Researcher: The target is a bacterial cytidine deaminase, with this sequence: MARALELARGALAAGEPPFGALVVAPDGAILAEATDEVNGRRDMTWHAEVGAVRRACAAAGPDLRGTTLYTTVEPCPMCFTAAWLARVSRVVFGCTMQEVTRATGGAQRELVVAAAWMNARSGAPLDLLGGVLGARCLELFRGR

The starting minibinder is: QFDPERERRYEEEARREARRKGREFLRQAESGSESELLKAYRFLLLDGNASAAYAFRDNPRFRAAQRRAEALL

Here is the predicted structure of the unmutated complex.
């Protein structure tokens, strides 16, 4: 999570939304890192989590069993699905989409469907852990 | 920098909190009104406590309380 937070701070400084993500192998090796590149790529699907999963798949093959996705904000339905399809074993996130929506007064558009709800209904739930450095991740959205 | 020991400590703290919140949900579900059950369920799954749902996924009491709450939505 600390590294994902650093990536999100860098995205904010570069004029992107403050989202950071990385995929980590079981041995602790970083397979991929990404930030939101929506504005830079002119691609509304280029979320940090999707970018990290794509890069990890390219580096280590499409099956990411045993890996952990660290991301600063609760993955939206698209990002959760990307991680789940790639067979990521664990998703660890900071703050929730709902917290971000409240903190930004709705300026940050979020499809608020809880990752936990999707995971429970997926038929193959992954290890899902939220609230890791959550307050620090949320602070990047305050003062907007 | 990725620091595995620091990350394990953060994760352990979050999992401990998740177990505490899951147990609290069970207490509220077994002793509370339908309104209190819905409030606890929304807090548990929608307000950033996703880890409790995963941690208790095989607990029969937790599953029953979750089904009760979802039926009220």
């Amino acid at each position: 999570m600390a590294r994902a937070l650093e990536l999100a701070r860098g995205a904010l400084a570069a004029g992107e939304p403050p989202f950071g993500a990385l995929v980590v192998a079981p041995d602790g090796a970083i397979l991929a890192e990404a930030t939101d590149e929506v504005n830079g790529r002119r691609d509304m699907t280029w979320h940090a989590e999707v970018g990290a999963v794509r890069r990890a798949c390219a580096a280590a093959g499409p099956d990411l069993r045993g890996t952990t996705l660290y991301t600063t904000v609760e993955p939206c339905p698209m990002c959760f699905t990307a991680a789940w399809l790639a067979r990521v074993s664990r998703v660890v996130f900071g703050c929730t989409m709902q917290e971000v929506t409240r903190a930004t007064g709705g300026a940050q558009r979020e499809l608020v469907v809880a990752a936990a709800w999707m995971n429970a209904r997926s038929g193959a739930p992954l290890d899902l852990l939220g609230g890791v450095l959550g307050a620090r991740c949320l602070e990047l959205f305050r003062g907007r | 920098q990725f620091d595995p020991e620091r990350e394990r400590r953060y994760e352990e703290e979050a999992r401990r909190e998740a177990r505490r919140k899951g147990r609290e949900f069970l207490r509220q579900a077994e002793s509370g009104s339908e309104s209190e059950l819905l409030k606890a369920y929304r807090f548990l799954l929608l307000d950033g406590n996703a880890s409790a749902a995963y941690a208790f996924r095989d607990n029969p009491r937790f599953r029953a309380a979750q089904r009760r709450a979802e039926a009220l939505l």

Modeller: All the structures and binding outcomes here are computed predictions, not laboratory measurements.

Researcher: What do L46Y, A50G and Y54W do to the starting binder?

Modeller: Predicted binding is greatly improved, making this the best design so far. The larger Y46 lies against target loop residues V112, V113 and A114, where leucine only grazed the surface. In helix 3, W54 adds contact with the target's P125 and a hydrogen bond to its D127. G50 gives up most of alanine's packing, but neighbouring N49 now meets target F93 and G130, and binder E70 hydrogen-bonds to target W117. No single substitution can take the credit.

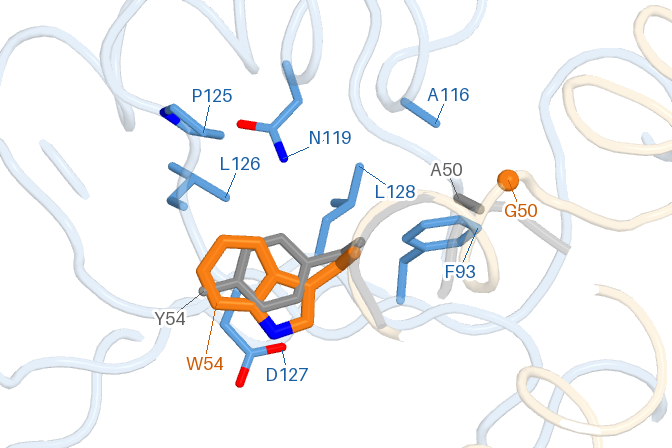
Y54W and A50G near target F93, A116 and P125 to L128, with old side chains gray, new ones orange and target residues blue. Only one of the repeated predictions is pictured each time, with dashes for its possible hydrogen bonds; some don't hold up in repeat predictions, and the text doesn't count them.

Researcher: Building on those three, what about Y46I with W54Y?

Modeller: Predicted affinity falls sharply. I46 touches the target's Q98 instead of its V112 to A114 stretch. Y54 keeps tryptophan's neighbours without the hydrogen bond to target D127, and binder E70 loses its bond to target W117.

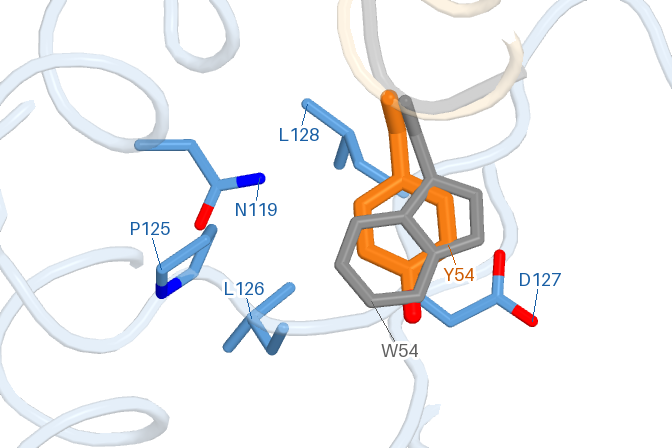
W54Y beside target P125, L126 and D127.

Researcher: And Y10M with W54F?

Modeller: Predicted binding is essentially unchanged, so neither is kept. In helix 1, M10 reaches target V132 as well as L133. F54 retains the packing but cannot hydrogen-bond to target D127. That bond may be dispensable, or methionine may offset its loss.

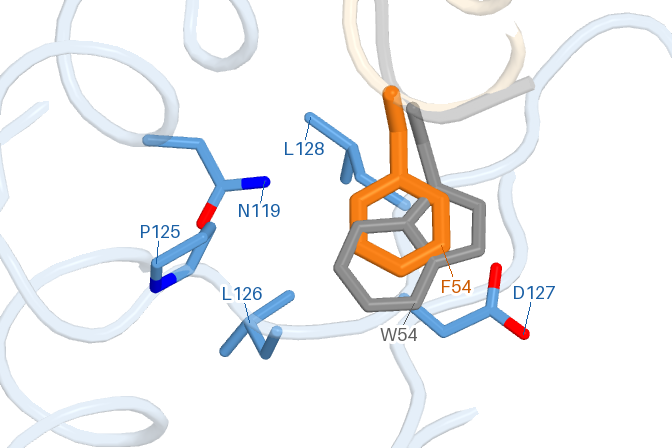
W54F beside target P125, L126 and D127.

Researcher: How do Y10F and E11S fare?

Modeller: They come out far behind in the prediction. F10 touches target L133 just as tyrosine did, so suspicion falls on position 11. Glutamate there formed a salt bridge with the target's R90, hydrogen-bonded to its Y70 and rested on its L129. The short, neutral serine manages only a hydrogen bond to R90.

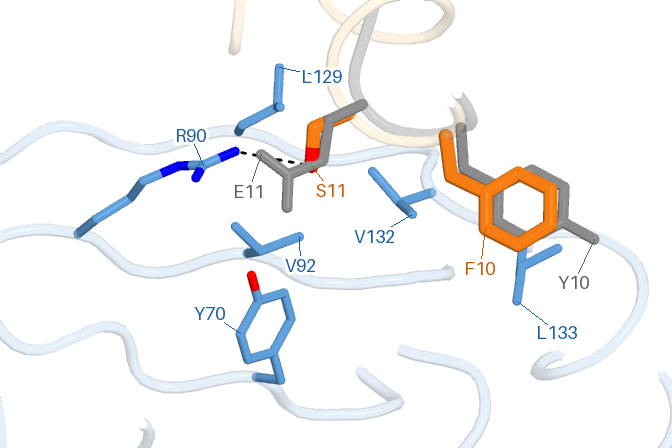
E11S and Y10F with target Y70, R90, L129 and L133.

Researcher: What happens with E11V, A14D and W54F?

Modeller: Predicted binding is greatly reduced, and the binder cannot be placed reliably, so its new contacts are unknown. Valine cannot replace the salt bridge to target R90, and aspartate puts a charge where alanine met the target's hydrophobic L129. Both seem likelier causes than W54F, which was tolerated alongside Y10M.

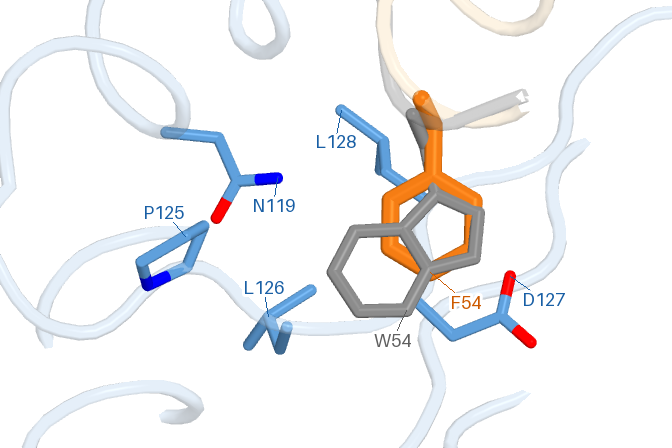
W54F near target P125 to D127, with the variant laid onto the earlier design's pose.

Researcher: What about Q1R and L45K?

Modeller: This pair is expected to reduce affinity substantially. Binder Q1 only skimmed the target, but L45 in helix 2 sat against target A116 and W117, and neither replacement finds a lasting partner. Lysine probably suits that nonpolar patch poorly. Binder Y46 also loses part of its packing, and R15 its salt bridge to target D127.

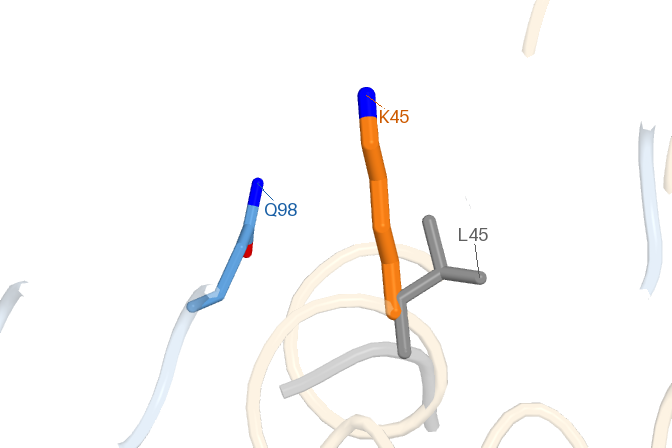
L45K and target Q98, with the old binder laid onto the new pose.

Researcher: And Q1S together with R6E?

Modeller: Predicted affinity rises, and both join the best design so far. S1 makes a backbone hydrogen bond with the target's E6, which glutamine only brushed. The binder's own new E6 lightly touches target A2, where arginine had no stable contact, and binder E7 gains contact with target M1. The two chains' N-terminal ends may simply fit together better.

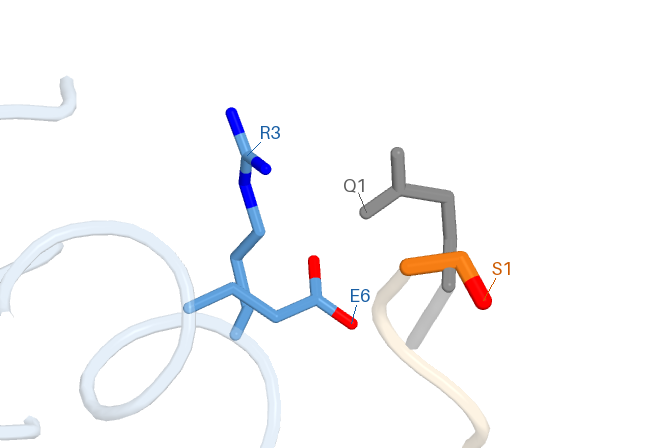
Q1S beside target R3 and E6.

Researcher: From there, what do Y46L and Q66V do?

Modeller: They cause a large drop in predicted affinity. L46 contacts target W117 instead of V112 to A114, and binder D47 loses its salt bridge to target R102. V66 gives up only a glancing contact with target A120, so the missing tyrosine is the likelier cause.

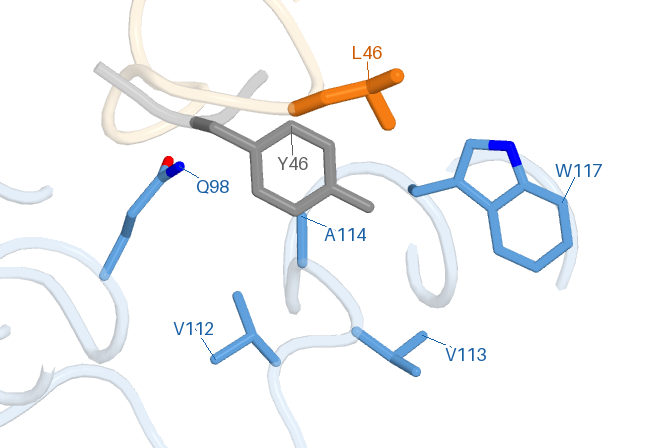
Y46L among target V112, V113, A114 and W117.

Researcher: Suppose the substitutions are E11K and R15K?

Modeller: The variant falls far behind in the prediction, with no dependable binding arrangement. Binder E11 and R15 paired with target R90 and D127, respectively. K15 preserves its charge, but K11 would face R90 with a like charge, which plausibly disrupts the pairing.

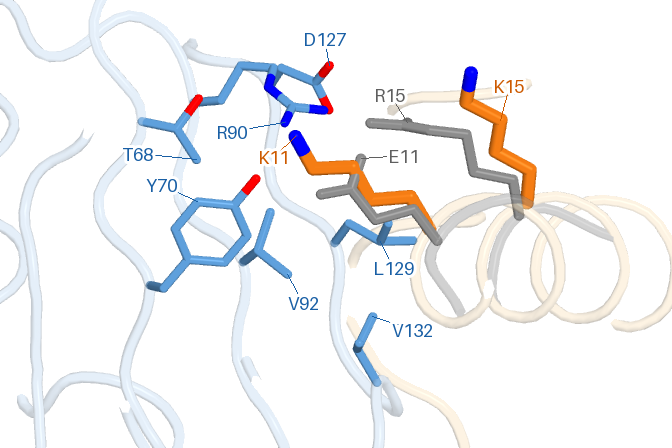
E11K and R15K near target Y70, R90 and D127, with the variant laid onto the earlier design's pose.

Researcher: What comes of E7V, E11V and A14Q?

Modeller: Predicted binding is much weaker, and again the binder's placement is uncertain. Valines cannot reproduce E7's hydrogen bonds to the target backbone at M1 and A2, or E11's polar contacts. Glutamine may also crowd target L129, though these effects cannot be separated.

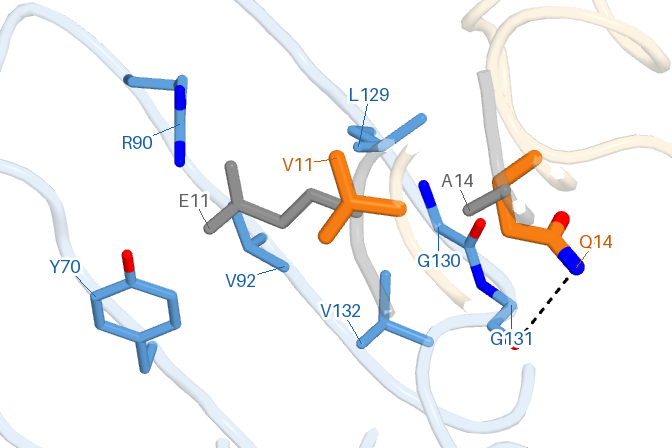
E11V and A14Q with target Y70, R90, V92 and L129.

Researcher: How about E7N and R15N?

Modeller: Expected affinity drops steeply. N7 still bonds to the backbone of target M1, but no longer to A2. N15 stays against target L129 while losing the salt bridge to D127. Polarity alone seems insufficient, with reach or charge mattering at one or both positions.

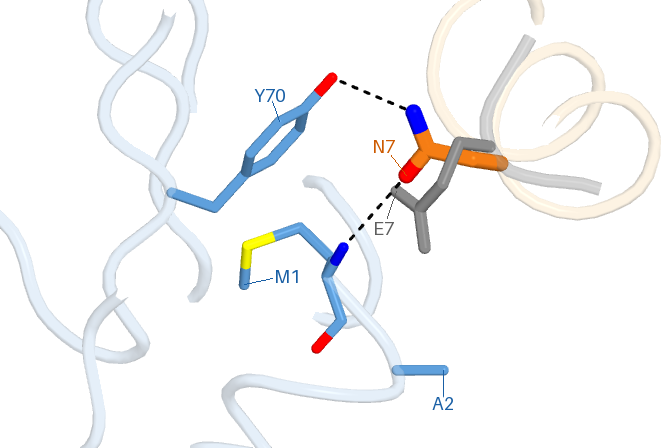
E7N beside target M1, A2 and Y70.

Researcher: What is the effect of N49M with E70R?

Modeller: Predicted binding is strongly reduced. In the binder's loop, N49 nestled against target F93 and G130, while E70 in helix 4 hydrogen-bonded to target W117 and paired with R121. Neither replacement holds a contact, and arginine may be repelled by R121. Binder L45 also comes away from target A116 and W117.

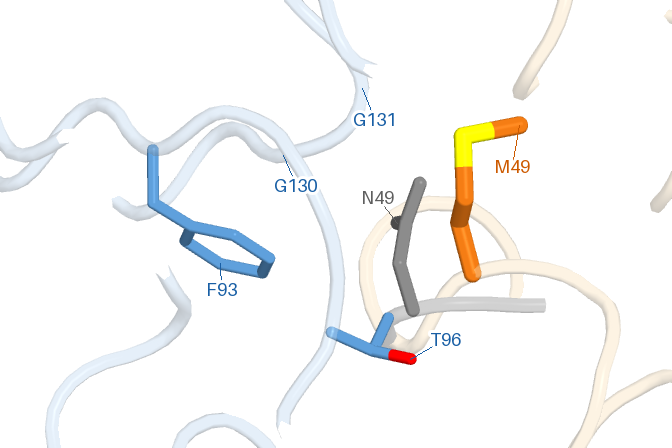
N49M near target F93, T96, G130 and G131.

Researcher: And Y46I with W54Y, now on the design carrying S1 and E6?

Modeller: Once more, the pair is far behind in the prediction. I46 trades the target's V112 to A114 stretch for Q98, and Y54 lacks the bond to target D127. Hydrogen bonds from binder D47 to target Q98 and from binder E70 to target W117 also disappear.

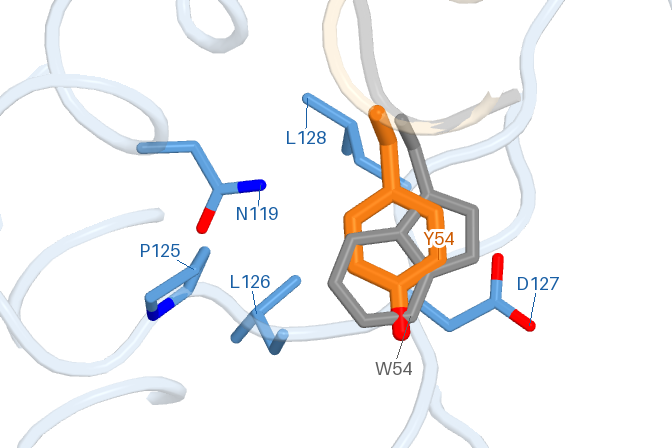
W54Y with target N119 and P125 to L128.

Researcher: What do Y10H, R15Y and Y46R give?

Modeller: A large loss of predicted affinity. H10 keeps target L133 but loses V132. Y15 hydrogen-bonds to target R90 and D127, removing a close approach of like charges but also a salt bridge. R46 leaves the target's nonpolar loop for Q98, as isoleucine did. Any of these could contribute.

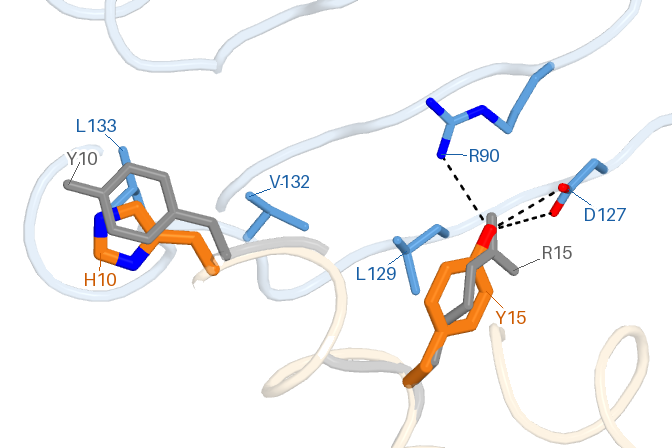
R15Y and Y10H with target R90, D127, V132 and L133.

Researcher: What about E7I paired with W54Y?

Modeller: Together they are expected to weaken binding greatly. I7 touches target A2, but its side chain cannot make glutamate's hydrogen bonds to the backbone there. Y54 again lacks the bond to target D127, and binder D47 loses its bond to target Q98, so several polar losses may add up.

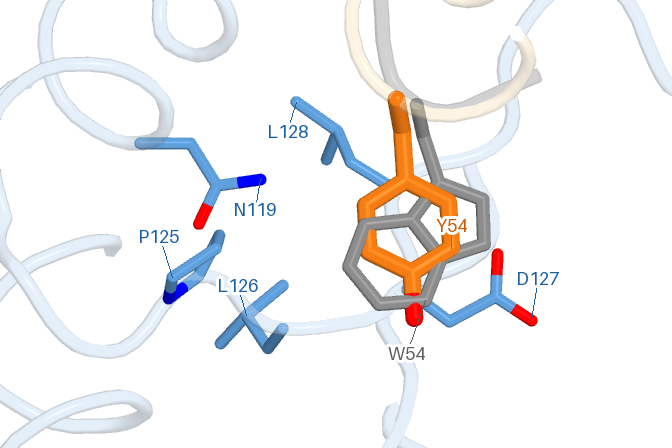
W54Y next to target P125, L126 and D127.

Researcher: How does the design respond to Y10L and A53L?

Modeller: It comes out ahead in the prediction and becomes the best design so far. L10 covers target V132 and L133 as tyrosine did, while L53 in helix 3 reaches target A116, which alanine did not engage. That hydrophobic contact may explain the gain, although no variant isolates it. Meanwhile binder L45 lets go of A116, and binder E7 loses its bond to target A2 but meets target Y70.

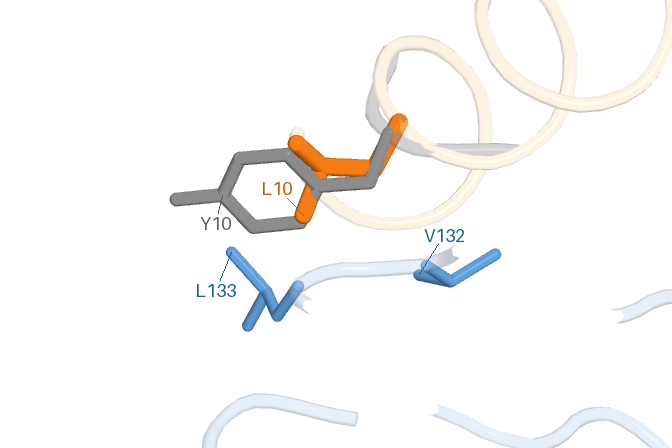
Y10L beside target V132 and L133.

Researcher: With those leucines in place, what about E11Y and N49L?

Modeller: Predicted affinity falls a long way. Y11 lies against target R90, V92 and L129 and hydrogen-bonds to D127, but forfeits the salt bridge to R90 and the bond to Y70. L49 keeps target G130 and exchanges F93 for G131. The new contacts apparently cannot make up for the old.

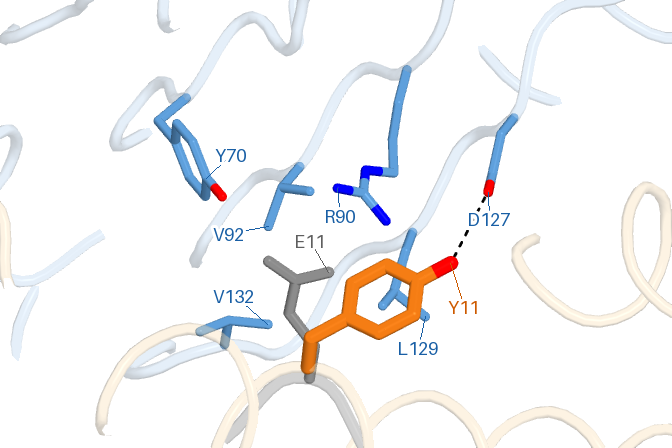
E11Y among target Y70, R90, V92, D127 and L129.

Researcher: And L10F with E70Q?

Modeller: Predicted binding is reduced, though less severely. F10 touches target L133 but misses V132. Neutral Q70 only grazes target W117 and R121, where glutamate made a hydrogen bond and a salt bridge, suggesting that the negative charge is useful.

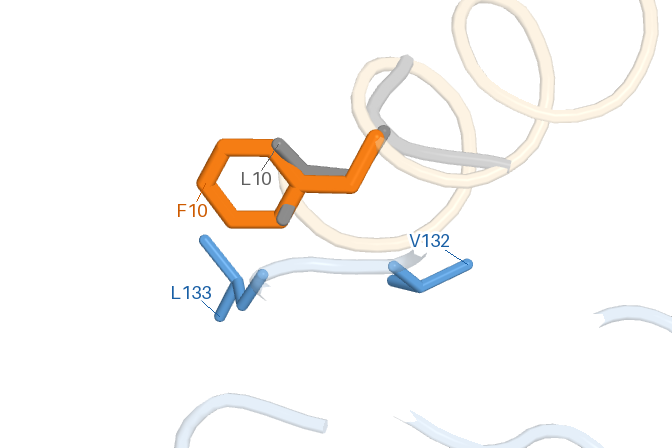
L10F beside target V132 and L133.

Researcher: What happens with S51V, W54Y and A55D?

Modeller: Modelled affinity drops sharply. V51 touches target L128 and L129 but loses serine's hydrogen bond to the G130 backbone. Y54 lacks the bond to target D127, and D55, replacing an alanine with no regular partner, brings a negative charge close to that same aspartate, probably repelling it. Binder L53 also loses target A116.

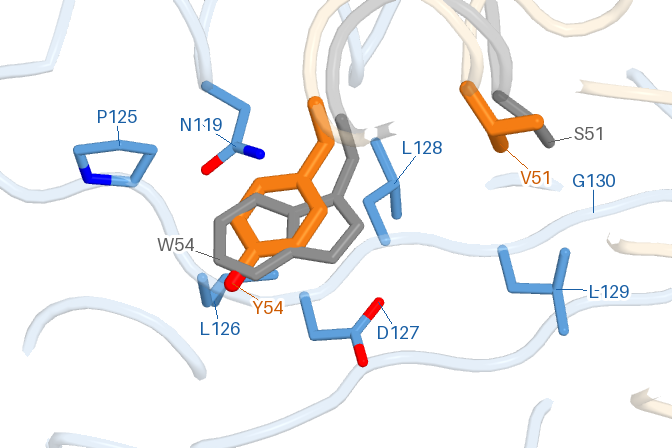
W54Y and S51V along target P125 to G130.

Researcher: Which design is best overall?

Modeller: The one carrying Q1S, R6E, Y10L, L46Y, A50G, A53L and Y54W. Its predicted binding is far better than the starting design's, and its interface is modelled with confidence. Its sequence is: SFDPEEERRLEEEARREARRKGREFLRQAESGSESELLKAYRFLLYDGNGSALWAFRDNPRFRAAQRRAEALL

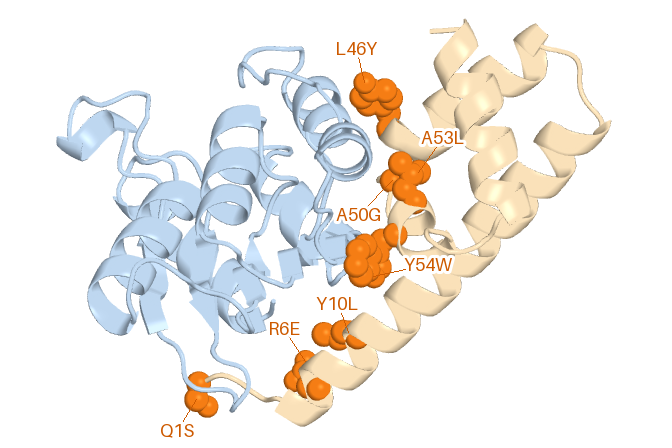
The whole final complex, with the target pale blue, the binder pale orange and side chains that differ from the start as orange spheres.

Researcher: What does this target want from a binder?

Modeller: The predictions favor hydrophobic packing supported by matched charges, though each position's role is inferred from grouped substitutions. On binder helix 1, they favor E7 at the target's N-terminus, E11 against its R90 and Y70, and R15 against its D127. A small A14 sits over target L129, and a nonpolar residue such as L10 covers target V132 and L133.

Further along the binder, they favor nonpolar L45 and L53 around target A114, A116 and W117, with Y46 along the target's V112 to A114 loop. Binder N49, G50 and S51 let the chain meet target F93 and G130. Position 54 suits tryptophan, or perhaps phenylalanine, against target P125 to D127, while acidic D47 and E70 pair with target R102 and R121.

The predictions argue against removing or reversing the binder's paired charges, introducing charge at 14, 45 or 55, putting bulky hydrophobics at 49, replacing Y46 with an aliphatic or basic side chain, and probably using tyrosine at 54.